# A nanobody against an acidic face of argininosuccinate lyase

The site on this bacterial argininosuccinate lyase poses a chemical problem: carboxylates lie among aromatic rings, largely on strands. A binder must cover greasy surface without stripping water from charges that it cannot pair. All structures and binding outcomes here are predictions, untested by experiment.

Target: MRVFGKIALAAVFMSLSAQAVAEDLEFLLGNETGVEIVGFYVSHPGTGSWEENLLEGDVLPSPGEVTVTIADGRDNCEYDIRTEFADGEFFEDYNLDLCELGAYVFQ

Starting nanobody: QVQLVESGGGLVQAGGSLRLSCAASGSDLSLYQTGWYRQAPGKQRELVAAITRSGYILYADSVKGRFTLSRDNAKNTVYLQMNSLKPEDTAVYYCNVYEGERYWGQGTQVTVSS

Co-folded model of the target and the binder:
Amino acid sequence: MRVFGKIALAAVFMSLSAQAVAEDLEFLLGNETGVEIVGFYVSHPGTGSWEENLLEGDVLPSPGEVTVTIADGRDNCEYDIRTEFADGEFFEDYNLDLCELGAYVFQ
Amino acid sequence: QVQLVESGGGLVQAGGSLRLSCAASGSDLSLYQTGWYRQAPGKQRELVAAITRSGYILYADSVKGRFTLSRDNAKNTVYLQMNSLKPEDTAVYYCNVYEGERYWGQGTQVTVSS
């Protein structure tokens, strides 16, 4: 009479603790102006300087759209923003609530 | 000193239309970005629409296709034409101009009933 022993391989699940991660912000940047967008910047309110260009050297053609991701590890919603156009025009807004904004579309 | 005066708010049924005006003095709106913001009870003020100095216009997604921003430089006035109004558009609407810092009007109430 054969006794079948089952070897239970205890898979050591290294549980990567699900750490609370500050949520990335995502929104749509749209361009219907007829002029390329050449820069898009955000910064923490009150810093006095712009951080990296989130387009990272790319341009947003017109018509066109791109999803912008802000993954700075913060949980705040308020940012200063700057959008730059190829013709030298720009738009700046301060203390803008990016958690409530689903899309930015210029036309 | 910069002064902004909003007008054109009121009570309207859902699906209706309103036109807001923002008349400026002490600032030439054609030289600065200008915008409309709104604040509903218990919510933070949010961008509705803005215009750059040279005339590019930004709309919040929730109003795109329904609202139209325009500027009349001769009258030093910015308008917001609001069509297909919904109860969720109910708020106090403020215009602003950014001239080194932000200047706000007193606001005009828009109430959309179902």

Numbering is sequential along each chain, not by an antibody scheme. Substitutions are always in the binder, and each mutant is built from and compared with the incumbent, the best design so far.

## CDR3 and the target's Y94

Is predicted binding worse or better with Y98I?

Result: Better, and Y98I joins the incumbent. In CDR3, Y98 lay against the target's Y94, whereas the smaller isoleucine only grazes the target's E92. These contacts do not explain the gain.

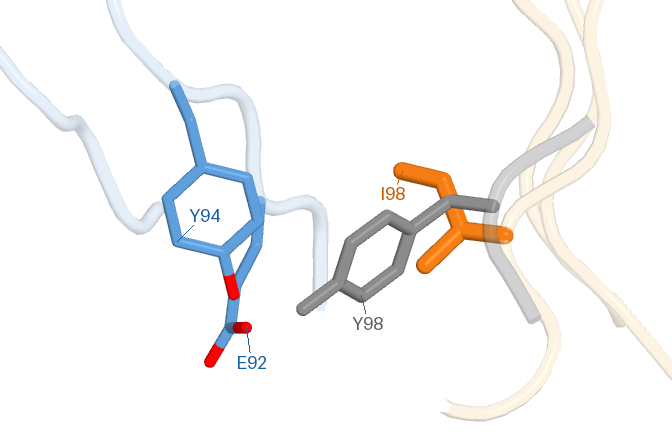
Y98I near target E92 and Y94, with the old side chain gray, the new one orange and target residues blue. In every panel, a dashed line is a polar contact in that particular model; the text counts only contacts that most of the models share.

## CDR2, CDR1 and the target's strands

Should we expect T52S to leave binding intact, or change it?

Result: Expect a large change for the worse. T52, in CDR2, hydrogen-bonds to the target's E89 and rests against both E89 and F91. Serine keeps the hydroxyl, yet no reliable pose emerges, suggesting that threonine's methyl group matters too.

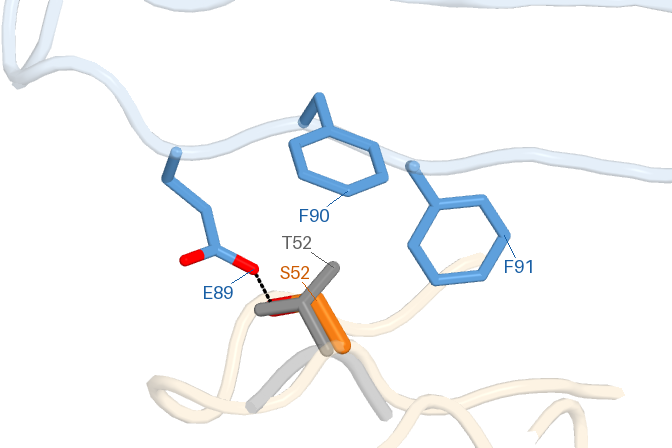
T52S with target E89, F90 and F91.

What does Y56T+Y59H do to predicted binding?

Result: It impairs it severely. In CDR2, Y56 covers the target's T33, V35, F85, D87 and E89 and hydrogen-bonds to D87, while Y59 leans on the target's Q107. With both shortened, the binder cannot be placed confidently, but neither substitution can be blamed alone.

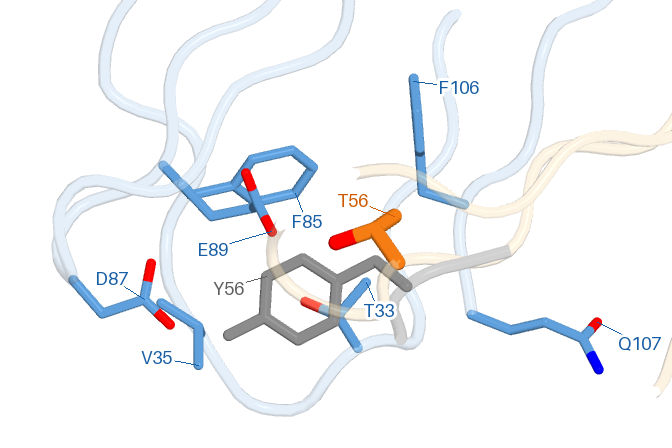
Y56T, laid onto the earlier pose, near target T33, V35, F85, D87 and E89.

Does T52L make the modelled binder stickier?

Result: No, less sticky. The binder adopts a different pose, with leucine against the target's D58 instead of E89 and F91. A larger side chain with no hydroxyl probably suits the original spot poorly.

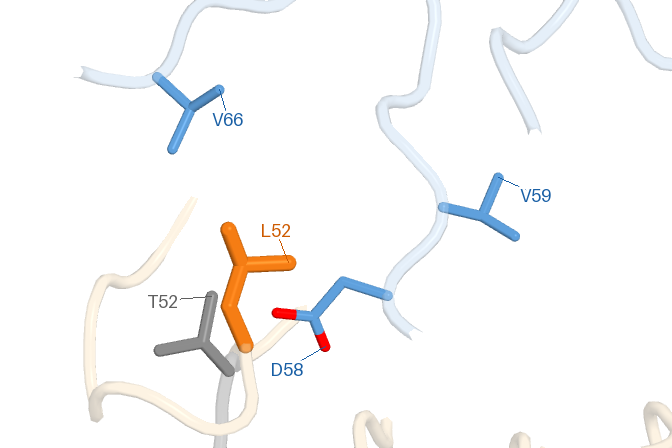
T52L near target D58, V59 and V66, with the old binder laid onto the new pose.

Where does D28N+T52S stand against the incumbent in predicted binding?

Result: Far behind, with no dependable pose. D28, in CDR1, has no lasting target contact. T52S alone already does this much damage, so we learn little about D28N.

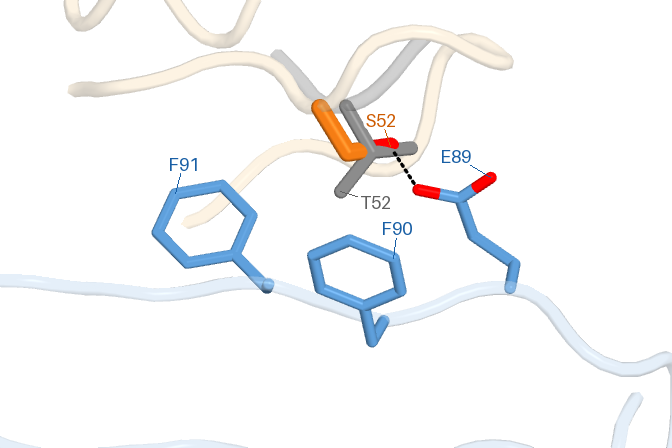
T52S, from the double mutant, with target E89, F90 and F91.

Is G55S+L58Q predicted to give the target a stronger partner?

Result: No, a much weaker one, of uncertain placement. In CDR2, G55 skims the target's E89 and Q107, and L58 nestles among its F91, Y104, V105 and F106. A polar amide may suit that hydrophobic patch badly, or serine may distort the loop; this pair cannot tell us which.

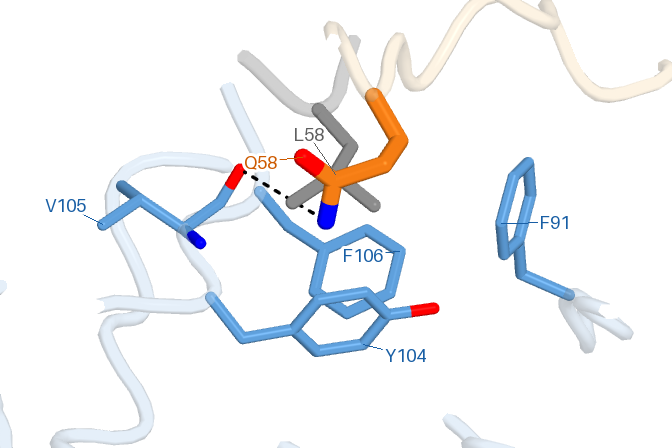
L58Q among target F91, Y104, V105 and F106.

Is modelled binding worse or better with I57T?

Result: Neither, and the incumbent stays. Both residues make a main-chain hydrogen bond with the target's Q107, which plausibly explains why this CDR2 position tolerates the swap. The binder's Y59 loses contact with Q107, and its K64 loses a salt bridge to the target's E32, at no evident cost.

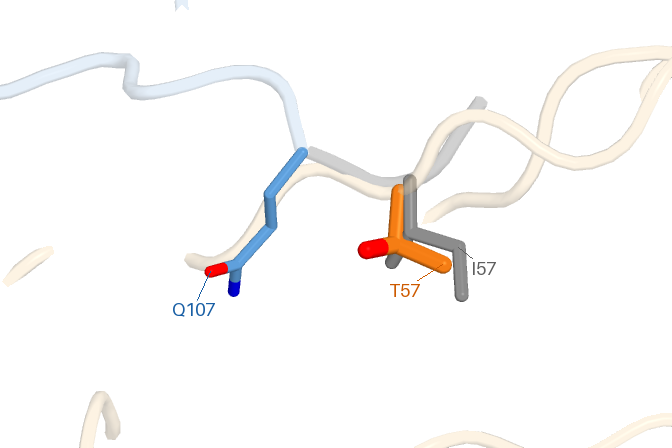
I57T beside target Q107.

Should we expect Q33Y to preserve binding, or alter it?

Result: Expect much worse binding. Q33, in CDR1, lies on the target's F91 and hydrogen-bonds to the backbone of its E92. Tyrosine yields no convincing pose, perhaps because a rigid ring cannot reproduce the slender amide's fit.

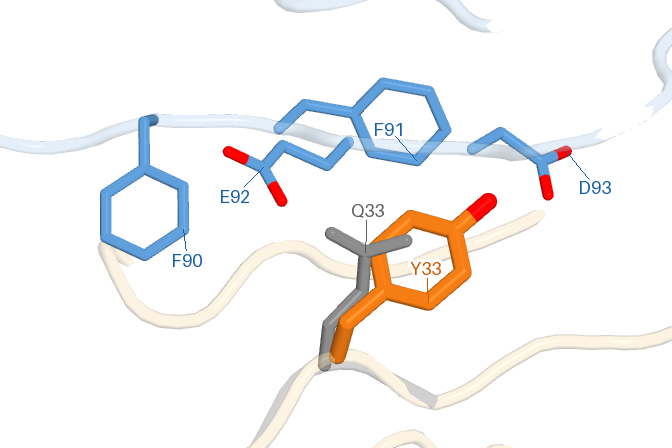
Q33Y, laid onto the earlier pose, near target F90, F91, E92 and D93.

How does T52I+R53I affect predicted binding?

Result: It badly impairs it, leaving no settled pose. T52 hydrogen-bonds to the target's E89, and R53 adds a salt bridge and a backbone hydrogen bond. Two isoleucines offer that carboxylate no polar side chain, though their separate effects are unresolved here.

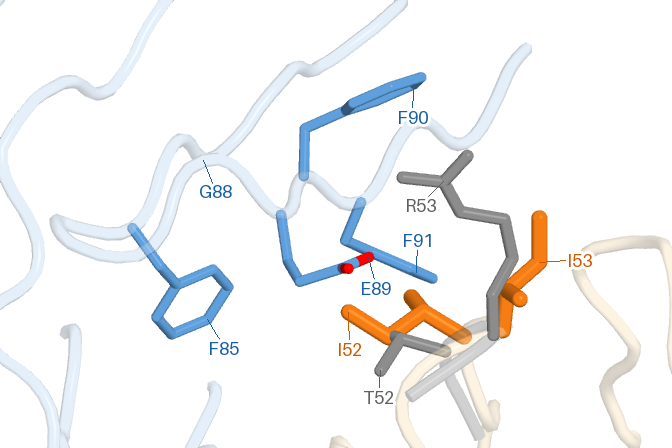
T52I+R53I near target F85, E89, F90 and F91.

Is T52I alone predicted to make the binder stickier?

Result: No, far less sticky, again without a reliable pose. Isoleucine branches like threonine but is larger and cannot hydrogen-bond to the target's E89. Together with serine and leucine, it suggests that this position needs both threonine's shape and its hydroxyl.

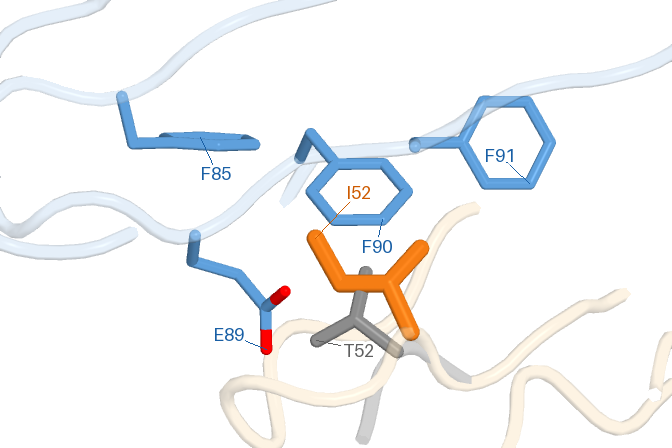
T52I, laid onto the earlier pose, near target F85, E89, F90 and F91.

## The acidic residues and their hydrophobic neighbors

Where does S54R place the binder in predicted binding?

Result: Ahead, and S54R is carried forward. In CDR2, S54 hydrogen-bonds to the target's E89 through side chain and backbone. Arginine keeps the backbone bond, lies along E89 and reaches the target's D87, forming a salt bridge and a hydrogen bond to its main chain. Its length and charge probably account for the gain.

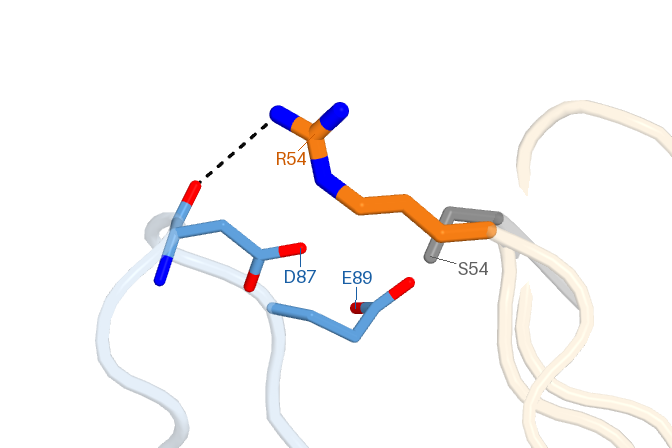
S54R with target D87 and E89.

Does E99A give the target a stronger partner in the model?

Result: No, an equivalent one, so the incumbent stays. Neither residue at this CDR3 position holds a steady target contact. The binder's Y59 and K64 pick up contacts with the target's V105, without apparent benefit.

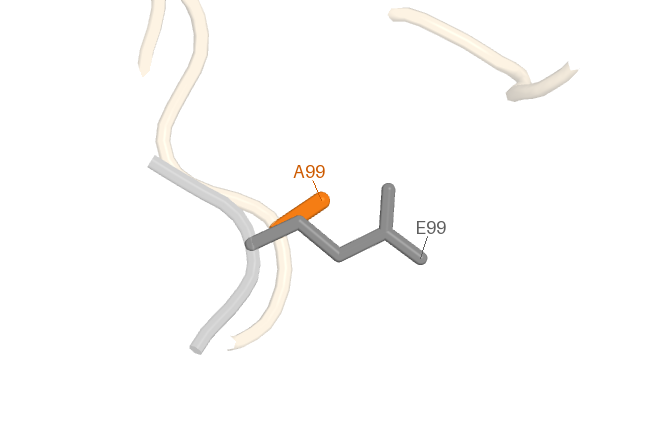
E99A, with no target residue close enough to draw.

Is predicted binding worse or better with R54S+L58D?

Result: Far worse, with no trustworthy pose. The mutant gives up arginine's bridge to the target's D87 and puts a carboxylate where leucine met the target's F91, Y104, V105 and F106. Earlier designs docked with S54, so burying aspartate is the likelier culprit, though it is not tested alone.

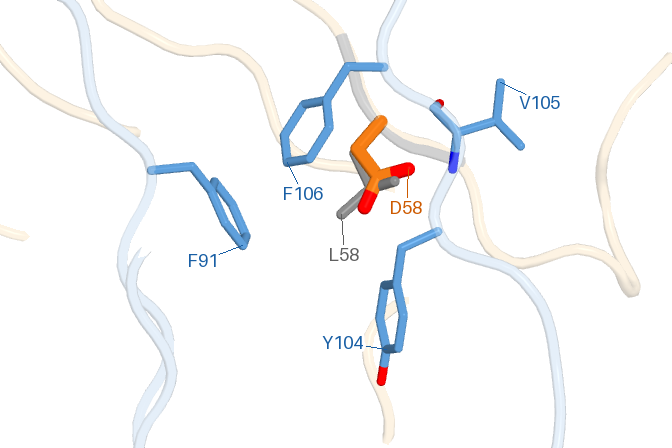
L58D, laid onto the earlier pose, among target F91, Y104, V105 and F106.

Should we expect Y56I to leave binding as it is?

Result: No, expect it to worsen. Isoleucine still meets the target's T33, F85 and E89 and adds F106, but loses V35 and the hydrogen bond to D87. The binder's R53 also loses its backbone bond to E89. Hydrophobic bulk seems to do only part of tyrosine's job.

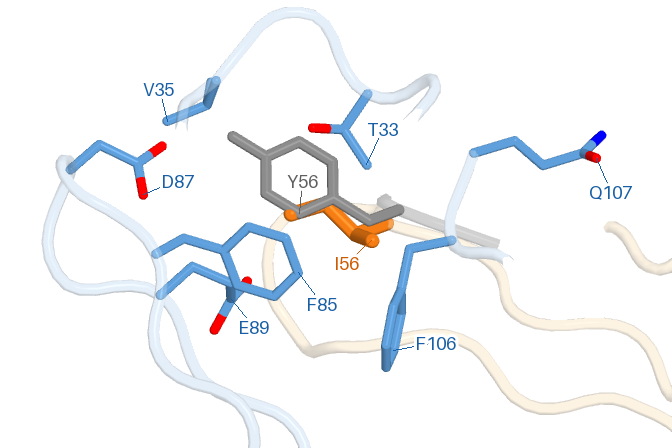
Y56I near target T33, V35, F85, D87, E89 and F106.

What does E99A+G100R do to modelled binding?

Result: It improves it, and both substitutions are kept. Neither CDR3 position had a steady contact before. Now R100 forms a salt bridge with the target's D80 and lies against its Y94, which A99 just brushes. The binder's I98 also gains the target's F91 and D93, and its L47 gains the target's L96. Since E99A alone is neutral, arginine probably drives the improvement, at least alongside alanine.

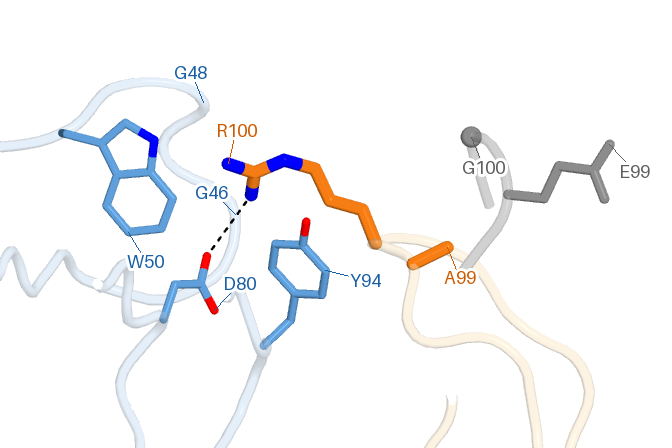
E99A+G100R near target W50, D80 and Y94, with the old binder laid onto the new pose.

Does A50M make the binder stickier in the prediction?

Result: No, much less sticky. Methionine at this CDR2 position touches the target's F91, as alanine does, but the binder's I98 loses F91 and its R100 loses the target's D80 and Y94. New contacts from the binder's Q33 and R102 do not compensate. The extra bulk may push CDR3 out of place.

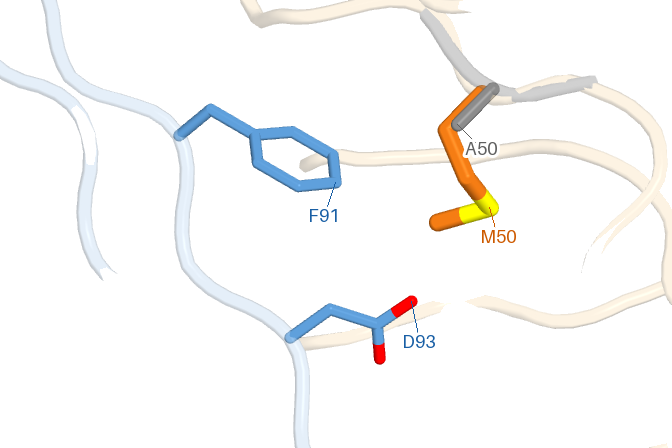
A50M beside target F91 and D93.

Where does R102P stand against the incumbent in computed binding?

Result: Ahead, and it becomes the incumbent. Proline in CDR3 makes no steady contact and gives up arginine's salt bridge to the target's D93. The binder's Y37 and I98 also lose D93, and its L47 loses the target's L96, while its D61 gains a hydrogen bond to the backbone of the target's A103. The contacts leave the gain unexplained, although proline might stiffen the loop.

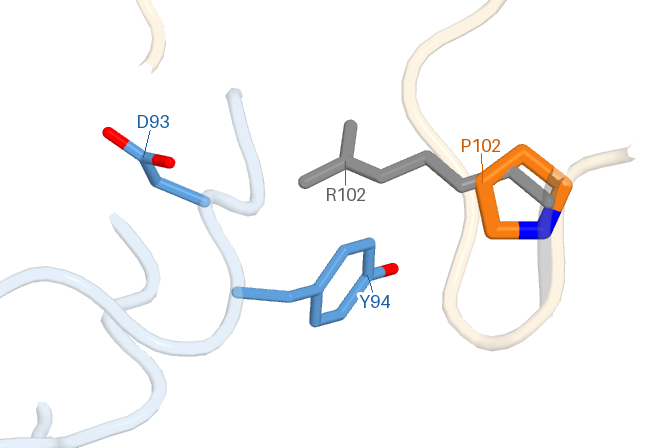
R102P near target D93 and Y94.

Is R53N+L58Y expected to give the target a stronger partner?

Result: No, a far weaker one, with no clear pose. R53 touches the target's F90 and bonds through its backbone to E89, while L58 fills the patch between the target's F91 and F106. Tyrosine may be too large there, but the shorter asparagine could also contribute.

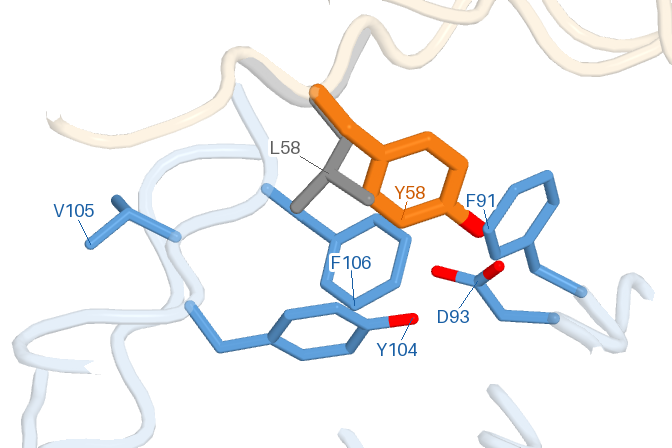
L58Y, laid onto the earlier pose, among target F91, Y104, V105 and F106.

Is predicted binding worse or better with Y56N?

Result: Far worse, and the pose becomes unreliable. Asparagine can hydrogen-bond but lacks the ring that covers the target's T33, V35 and F85. Isoleucine retains a pose, suggesting that hydrophobic coverage comes first and tyrosine's bond to the target's D87 adds to it.

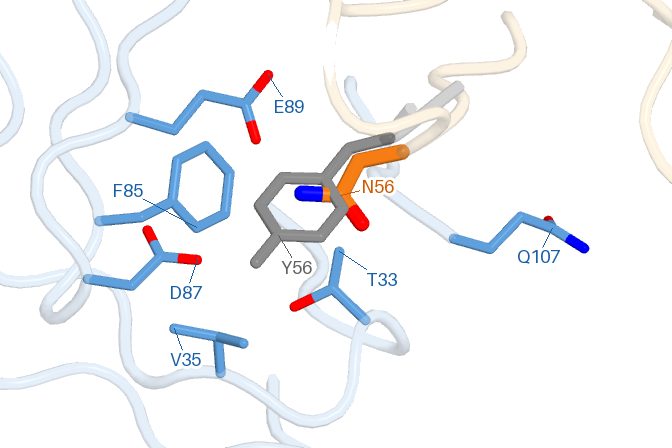
Y56N near target T33, V35, F85, D87 and E89.

## The whole interface

The best design carries S54R+Y98I+E99A+G100R+R102P. Its interface is confidently modelled, and its predicted binding is far better than that of the start.

Final nanobody: QVQLVESGGGLVQAGGSLRLSCAASGSDLSLYQTGWYRQAPGKQRELVAAITRRGYILYADSVKGRFTLSRDNAKNTVYLQMNSLKPEDTAVYYCNVIAREPYWGQGTQVTVSS

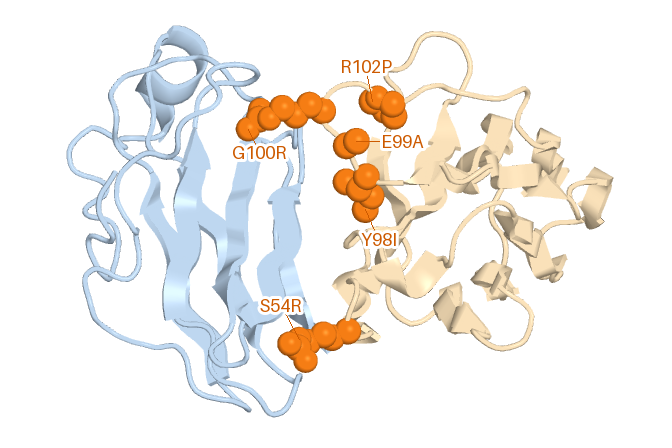
The final complex, target pale blue and binder pale orange, with side chains that differ from the start as orange spheres.

The predictions favor a closely fitted core around the target's E89 and F91. The binder supplies threonine at 52 for both a hydroxyl and packing, a small alanine at 50 and a slender glutamine at 33. Tyrosine at 56 covers the target's T33, V35 and F85 while bonding to D87. Leucine at 58 suits the target's F91 and Y104 to F106, although its replacements appear only in double mutants. Binder position 57 works through its backbone and also accepts threonine.

Around that core, the predictions favor arginines at binder positions 54 and 100, reaching the target's D87 and D80. They also prefer isoleucine at 98 and proline at 102, for less clear reasons, so a salt bridge to the target's D93 appears dispensable. They argue against adding bulk at binder positions 33 or 50, replacing T52, shrinking Y56 and, more tentatively, putting polar or larger side chains at 58.